Mutation by Mutation: A Nanobody Against UPF0235 Protein CH330_01790

The target is UPF0235 protein CH330_01790, from Bacteria candidate phyla.

Target sequence, numbered sequentially: MRLRITVQPGSKKEEIIKQADGTLHVRVKAPARENKANEAVIRIVARFLEIPKSSVHIKAGLHSRRKLLEISEKFP

Starting nanobody, also numbered sequentially along the chain: QVQLQESGGGLVQPGGSLRLSCAASGFTISDYTMGWFRQAPGKEREFVAASVVAVGFTNYADSVKGRFTISTDNAKNTVYLQMNSLNSGDTAVYYCAAVKIGVGGIREPDRYDYWGQGTQVTVSS

This is the structural model for those sequences.
């Protein structure tokens, strides 16, 4: 399945909030450096859904605060 | 005022099916993670299934995977649990629960803020 998210790096806390447009807003503590923020996004979403990190993939927006995630339904 | 009202429980033969409903009022289920839990006599409350409603993600306990299906009807603000291939180990009081979307630990009963009163499911020969 696919999830559309926005990301706020450098946040005071880690959280996920539903936005009015049906997308999720993911706040991460990691700085705005793309590799660190991306890794934090994967970890936070996987923890939220209680799935392995290997099941969470960034399909689009690697360099953008607007990202498309794909959640694999295959077992790790 | 938040309320969760379960219905659809009853007596069923082994191998049979039941569909539970959970009508929510006082909040919109698409803003929430909705869960089903159950408690058999003398046992702790255990996770059955959860739905992160806005994104359509579902998570099942291993003991019910392939037999139970959680679903939602946003227009009716209602969550369902379709239970197939029931056996005696499924006998329990089933509870509907809710917590705001974004709260992790969706399999943990302590993470849920709102609970229904429960509906009895009894599987007997």
């Amino acid at each position: 399945m696919r999830l559309r998210i926005t990301v706020q790096p450098g946040s005071k806390k880690e959280e996920i909030i539903k936005q009015a447009d049906g997308t999720l807003h993911v706040r991460v503590k990691a700085p705005a450096r793309e590799n660190k923020a991306n890794e934090a996004v994967i970890r936070i979403v996987a923890r939220f859904l209680e799935i392995p990190k290997s099941s969470v993939h960034i399909k689009a927006g690697l360099h953008s605060r607007r990202k498309l995630l794909e959640i694999s339904e295959k077992f790790p | 005022q938040v309320q969760l009202q379960e219905s659809g429980g009853g007596l069923v033969q082994p191998g049979g099916s039941l569909r539970l409903s959970c009508a929510a009022s006082g909040f919109t289920i698409s803003d929430y993670t909705m869960g089903w839990f159950r408690q058999a006599p003398g046992k702790e409350r255990e996770f059955v299934a959860a739905s992160v409603v806005a994104v359509g993600f579902t998570n099942y306990a291993d003991s019910v995977k392939g037999r139970f299906t959680i679903s939602t009807d946003n227009a009716k603000n209602t969550v369902y649990l379709q239970m197939n291939s029931l056996n005696s180990g499924d006998t329990a009081v089933y509870y509907c629960a809710a917590v705001k979307i974004g709260v992790g630990g969706i399999r943990e009963p302590d993470r849920y803020d709102y609970w229904g009163q429960g509906t009895q499911v009894t599987v007997s020969s």

Every structure and binding effect described here was computed; nothing was measured in a laboratory.

Step 1. The first mutation was F57A, in CDR2, the second binding loop. Predicted binding was far weaker, so the starting design remained the baseline. In that design, F57 packed against the target's M1, L49 and I51, a greasy patch that suits a large aromatic side chain. With A57, the model gave no pose reliable enough to read contacts from. A likely reason is size: alanine is too small to cover the surface that phenylalanine covered.

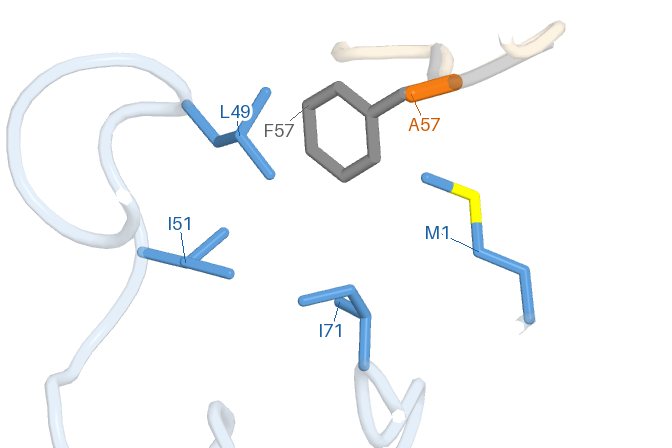
Close-up of F57A laid onto the earlier design's pose, with the old side chain in gray, the new one in orange and target residues M1, L49, I51 and I71 in blue. Dashes in these pictures mark polar contacts in a single prediction; the discussion ignores those that don't recur across predictions.

Step 2. Two mutations came together: D31E in CDR1 and G105S in CDR3. The pair was predicted to bind worse, and the baseline stood. The binder's D31 had formed a salt bridge with the target's K18, while G105 had only grazed R47 and E50. Neither new residue could be placed with confidence. Glutamate keeps the negative charge but is longer, so the salt bridge may have been disturbed; equally, the serine may have been at fault. The pair can't tell us which.

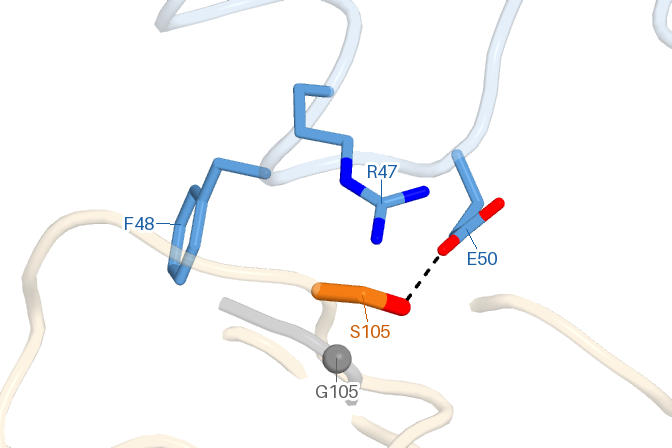
Close-up of G105S, with target residues R47, F48 and E50.

Step 3. Three mutations followed: F57R in CDR2, with G105N and I106M in CDR3. The triple variant came out far behind in the prediction and was dropped. F57 had covered M1, L49 and I51, and I106 had packed on L49 and E50 while its backbone hydrogen-bonded to E50. None of these contacts could be traced reliably in the variant. A charged arginine is probably a poor replacement for an aromatic ring on a hydrophobic patch, though the other two mutations may share the blame.

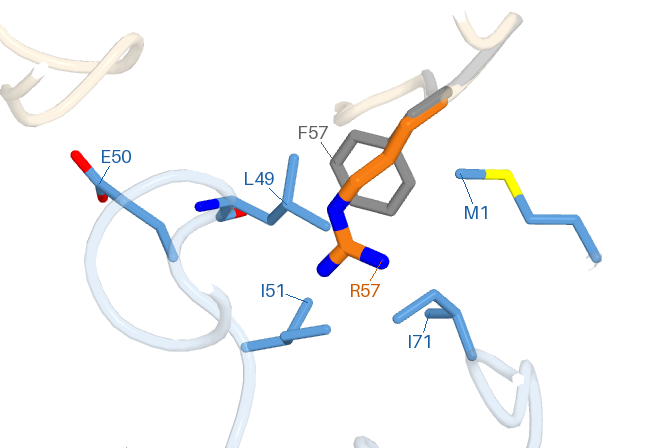
Close-up of F57R laid onto the earlier design's pose, with target residues M1, L49, E50, I51 and I71.

Step 4. V103F, in CDR3, was tested alone. It was expected to be a weaker binder, and the baseline didn't change. V103 had made only marginal contact with the target's F48, so on paper there was room for a larger side chain to reach further. The model didn't settle on a trustworthy position for F103. Perhaps the added bulk was hard to accommodate, but the contacts don't establish that.

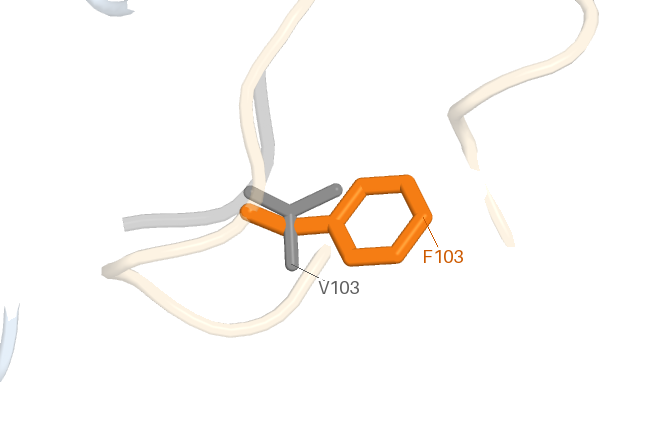
Close-up of V103F, where no target residue is close enough to be drawn.

Step 5. N59D changed one residue in CDR2. It was predicted to destabilize the complex severely, so N59 stayed. The side chain of N59 had hydrogen-bonded to the backbone of the target's L49. Aspartate is nearly the same size as asparagine, but it swaps a neutral amide for a negative charge. That change probably spoiled the hydrogen bond, and the target's negatively charged E50 sits next door. The variant's own contacts were too uncertain to confirm this.

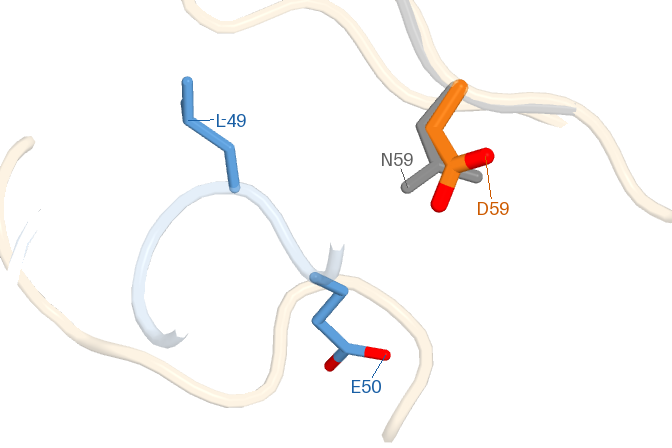
Close-up of N59D laid onto the earlier design's pose, with target residues L49 and E50.

Step 6. G102K and I106L, both in CDR3, were made together. Predicted binding was essentially unchanged, and the pair was not carried forward. K102 brushed I16 and F48 just as G102 had, so the long, charged side chain found no firm partner. L106 still packed on L49 and E50 but lost its backbone hydrogen bond to E50. Elsewhere, the backbone of S30 gained a hydrogen bond to K18, V103 reached E15, and I101 moved from K18 to F48. These gains and losses may roughly have balanced.

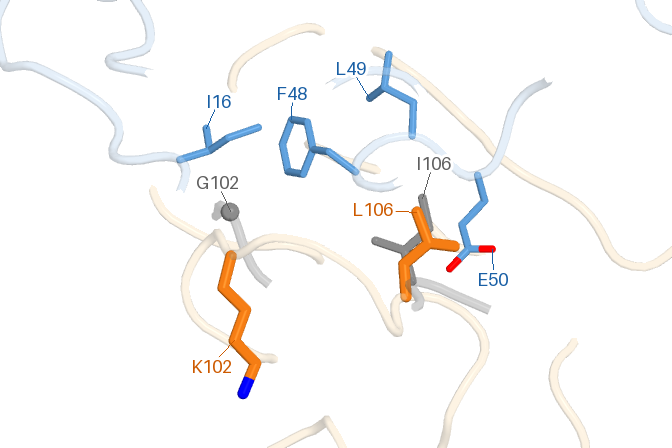
Close-up of I106L and G102K, with target residues I16, F48, L49 and E50.

Step 7. This variant combined F57Q in CDR2 with G102E and G105L in CDR3. It was predicted to bind far worse, leaving the baseline in place. The F57 contacts with M1, L49 and I51 were again at stake, along with the slight touches of G102 on I16 and F48 and of G105 on R47 and E50. No dependable contacts could be assigned to the new residues. Glutamine is polar and lacks an aromatic ring, which likely suits the hydrophobic patch poorly, but three simultaneous mutations leave the cause open.

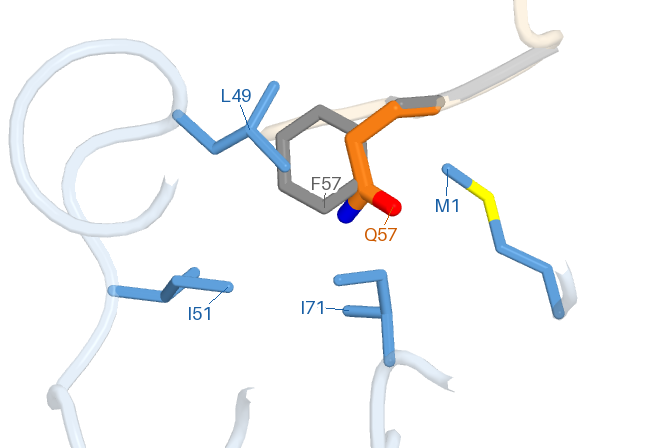
Close-up of F57Q laid onto the earlier design's pose, with target residues M1, L49, I51 and I71.

Step 8. I106A was a single mutation in CDR3. Predicted binding dropped sharply, and I106 was kept. That isoleucine had packed on L49 and E50, with its backbone hydrogen-bonded to E50. Alanine has the same backbone but far less side chain, so the loss probably reflects missing hydrophobic bulk. The pose of A106 was too doubtful to show whether the backbone bond survived.

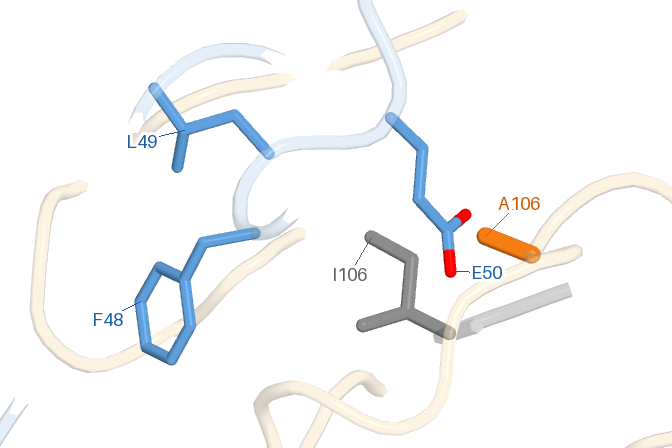
Close-up of I106A, with target residues F48, L49 and E50.

Step 9. I101D, also in CDR3, put a charged residue in place of a hydrophobic one. The variant came out behind in the prediction, so isoleucine remained. I101 had packed against K18, through the carbon chain of that lysine. One might have hoped that a negative aspartate would pair with the positive lysine, but no reliable contact emerged. The likely cost was the loss of a bulky, nonpolar side chain, with F48 and L24 also nearby.

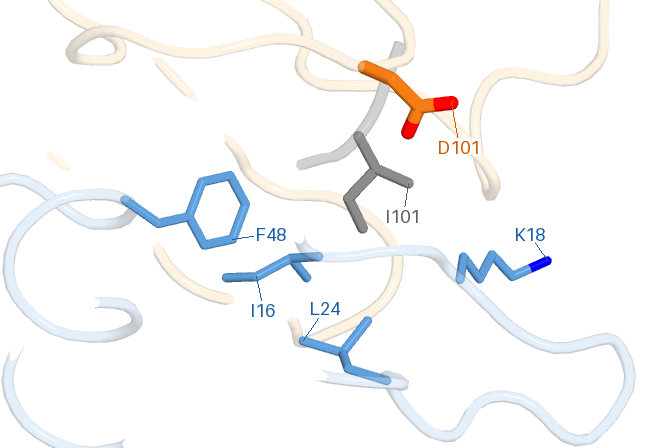
Close-up of I101D laid onto the earlier design's pose, with target residues I16, K18, L24 and F48.

Step 10. I106L now appeared on its own, without G102K. The prediction put it level with the baseline, which was retained. L106 kept everything I106 had done: packing on L49 and E50, and the backbone hydrogen bond to E50. I101 also gained contact with F48. Leucine and isoleucine are equally greasy and similar in size, which probably explains why the exchange made so little difference here.

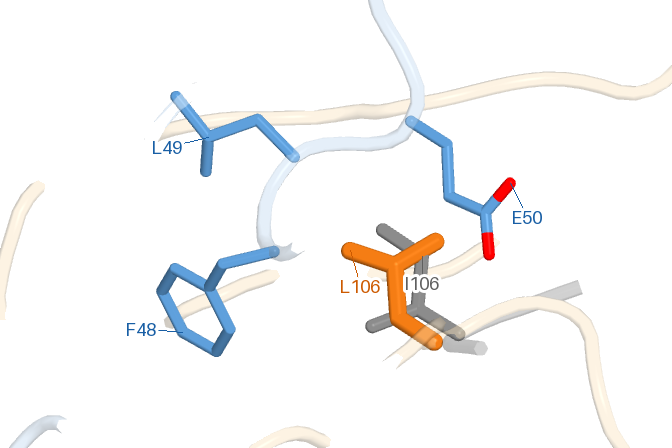
Close-up of I106L, with target residues F48, L49 and E50.

Step 11. D31G in CDR1 was paired with G105D in CDR3. Predicted binding was far weaker, and neither mutation was kept. Glycine has no side chain, so it could not replace D31's salt bridge with K18. At the other site, D105 brought a negative charge close to the target's own negative E50, where repulsion is plausible. Either change could have done the damage, and the variant's contacts were too poorly defined to separate them.

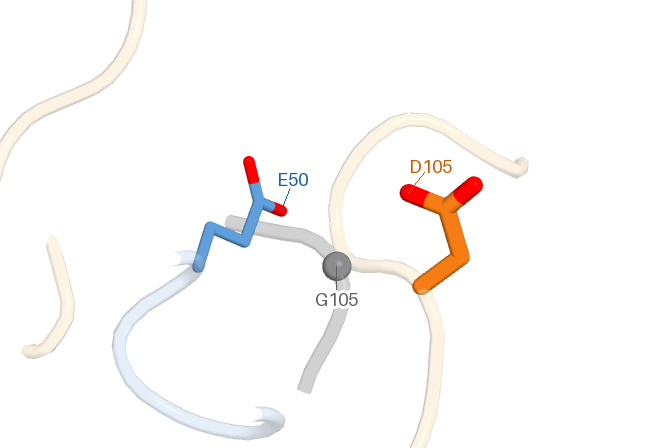
Close-up of G105D, with target residue E50.

Step 12. R107K exchanged one positively charged CDR3 residue for another. It was predicted to bind better, and it became the new baseline. K107 repeated the contacts of R107: packing on E50 and a backbone hydrogen bond to the same residue. Around it, I101 gained contact with L24, and V103 with E14 and E15. Both side chains suit a negative neighbor, so charge alone doesn't explain the preference for lysine; the new contacts nearby may have helped.

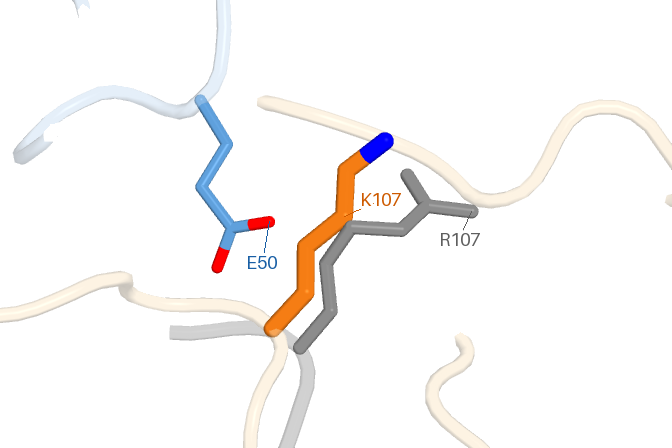
Close-up of R107K, with target residue E50.

Step 13. With K107 in place, V55I in CDR2 and E108D in CDR3 were added together. The pair was predicted to stabilize the complex, and both mutations joined the baseline. V55 had packed on L3 and L24; the slightly larger I55 reached M1 as well, a sensible gain on a hydrophobic surface. At 108, a negative charge stayed near E50, now on a shorter side chain in marginal contact. I101 lost its touch on L24. The wider reach of I55 is an attractive explanation, but the two mutations were never separated.

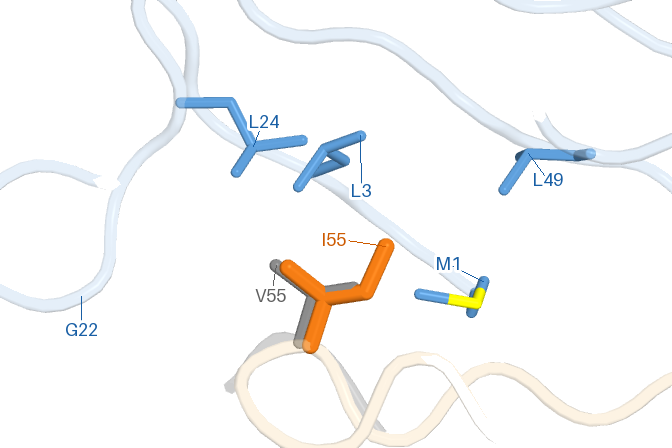
Close-up of V55I, with target residues M1, L3, G22, L24 and L49.

Step 14. I101V trimmed a CDR3 side chain slightly. Predicted binding was about the same, so the baseline kept I101. The valine still packed on K18 and added contact with F48, while K107 lost its backbone hydrogen bond to E50. The two changes may have offset each other. Valine evidently kept enough hydrophobic surface to do the job in the model.

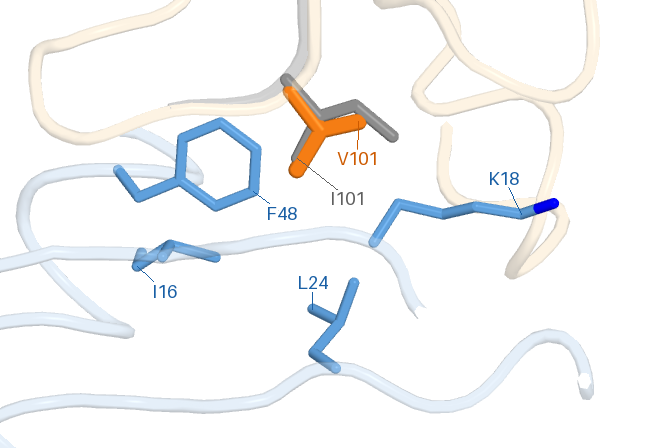
Close-up of I101V, with target residues I16, K18, L24 and F48.

Step 15. I101V returned, this time with I106V and P109E, all in CDR3. The trio came out ahead in the prediction and became the baseline. V101 packed on K18 and F48. V106 kept the backbone-to-backbone hydrogen bond with F48 and the packing on F48 and L49, and it added packing and a backbone hydrogen bond to E50. F57 gained contact with I51, while V103 let go of E14, E15 and I16. E109 had no steady target contact, as was true of P109. Since I101V alone had been neutral, the gain probably needed I106V, P109E or the combination; which one is unresolved.

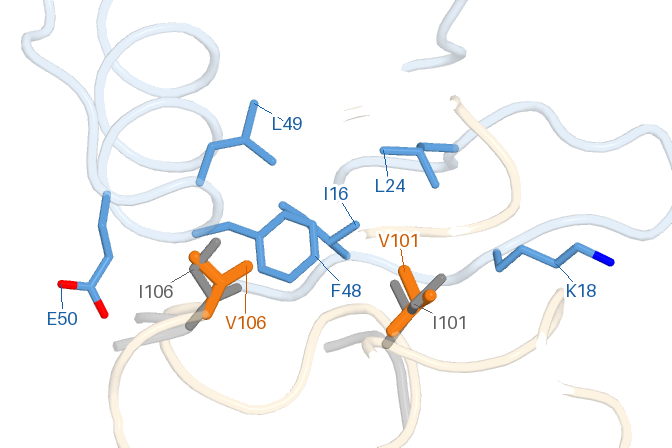
Close-up of I106V and I101V, with target residues I16, K18, L24, F48, L49 and E50.

Step 16. F57I and T58N altered neighboring positions in CDR2. The variant was expected to be a much weaker binder, and the baseline held. F57 had been covering M1, L49 and I51, whereas T58 had no steady contact with the target. Isoleucine is hydrophobic but not aromatic, and smaller than phenylalanine, so it may have covered the patch less fully. T58N could have contributed too, and no reliable pose was available to settle the matter.

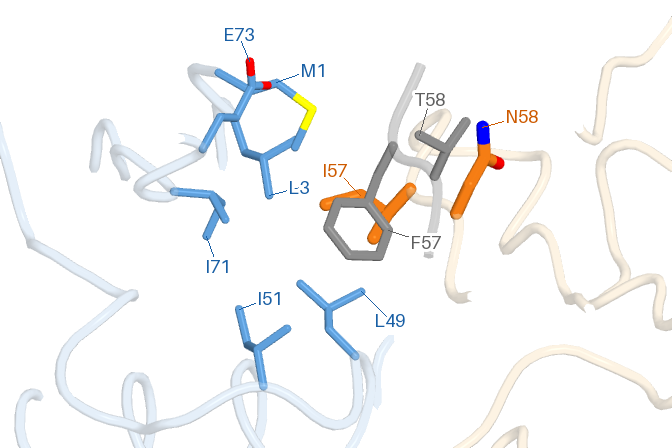
Close-up of F57I and T58N, with target residues M1, L3, L49, I51, I71 and E73.

Step 17. I55F in CDR2 was combined with V101I and V106I in CDR3. Together they were predicted to bind worse, and none was adopted. F55 held on to L3 and L24 but lost M1. I101 still packed on K18 and F48. I106 kept its packing and its backbone bond with F48 but lost the backbone hydrogen bond to E50. V103 regained E14, E15 and I16, which did not rescue the prediction. The losses at 55 and 106 are both plausible causes, with no way to rank them.

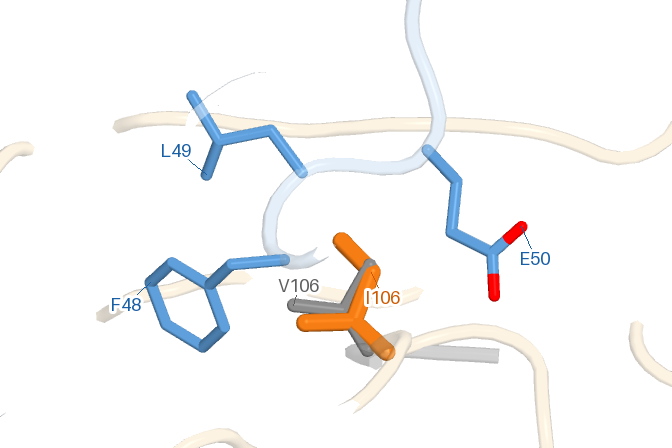
Close-up of V106I, with target residues F48, L49 and E50.

Step 18. V101A shortened a single CDR3 side chain. Predicted binding was far weaker, so V101 stayed. The valine had packed on K18 and F48; the contacts of A101 could not be determined with confidence. Alanine is still nonpolar, which suggests that size was the problem: too little side chain remained to fill the space beside those two target residues.

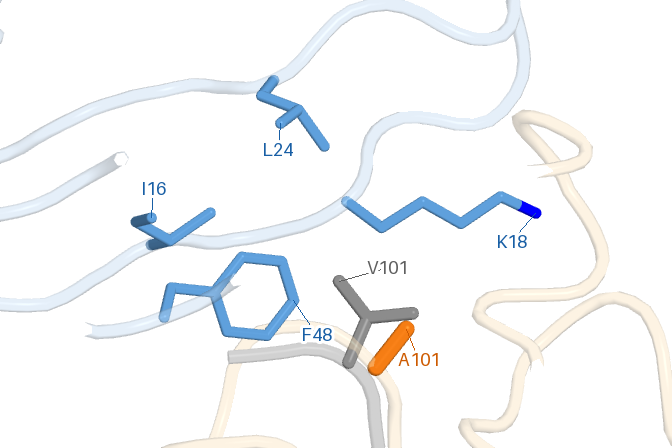
Close-up of V101A, with target residues I16, K18, L24 and F48.

Step 19. V106L and K107R were made together in CDR3. The pair was predicted to destabilize the complex, and the baseline was unchanged. L106 kept its backbone bond with F48 and its packing on L49 and E50, but lost its packing on F48 and its backbone hydrogen bond to E50. R107 made the same contacts as K107. F57 also lost I51, while V103 gained E14 and E15. The weakened contacts of residue 106 offer one explanation, though the arginine may have contributed.

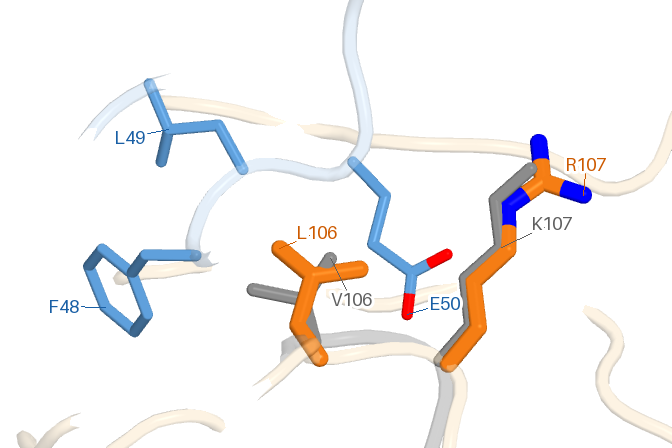
Close-up of V106L and K107R, with target residues F48, L49 and E50.

The overall best was therefore the design from step 15, carrying V55I, I101V, I106V, R107K, E108D and P109E. Its predicted binding was far stronger than that of the starting nanobody.

Final design: QVQLQESGGGLVQPGGSLRLSCAASGFTISDYTMGWFRQAPGKEREFVAASVVAIGFTNYADSVKGRFTISTDNAKNTVYLQMNSLNSGDTAVYYCAAVKVGVGGVKDEDRYDYWGQGTQVTVSS

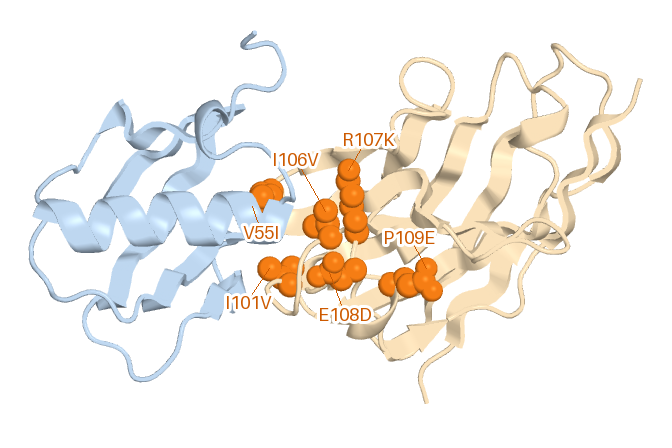
The whole final complex, with the target in pale blue, the binder in pale orange and the side chains that differ from the start shown as orange spheres.

What does this target want from a binder? The predictions favor a large aromatic residue at binder position 57, over the target's M1, L49 and I51. Alanine alone failed badly there, and arginine, glutamine and isoleucine failed in combinations. They also favor asparagine at 59, whose side chain hydrogen-bonds to the target's backbone at L49 and E50 in the final model; aspartate should be avoided.

Position 101 needs a medium-sized hydrophobic side chain against K18 and F48. Valine and isoleucine were interchangeable when compared directly, while alanine and aspartate were worse. Position 106 also needs hydrophobic bulk, near F48, L49 and E50. Alanine was poor, leucine matched isoleucine in the starting design, and valine belonged to the best combination.

Lysine was preferred to arginine at 107, beside E50. Isoleucine at 55, over M1, L3 and L24, looks favorable, but it arrived with E108D. Aspartate at 31 pairs with K18, and both replacements appeared in losing pairs, so its importance is likely rather than isolated. Glycine at 105 is the cautious choice for the same reason, and phenylalanine at 103 is best avoided. The benefit of glutamate at 109 remains unproven, since it had no steady contact and was never tested alone.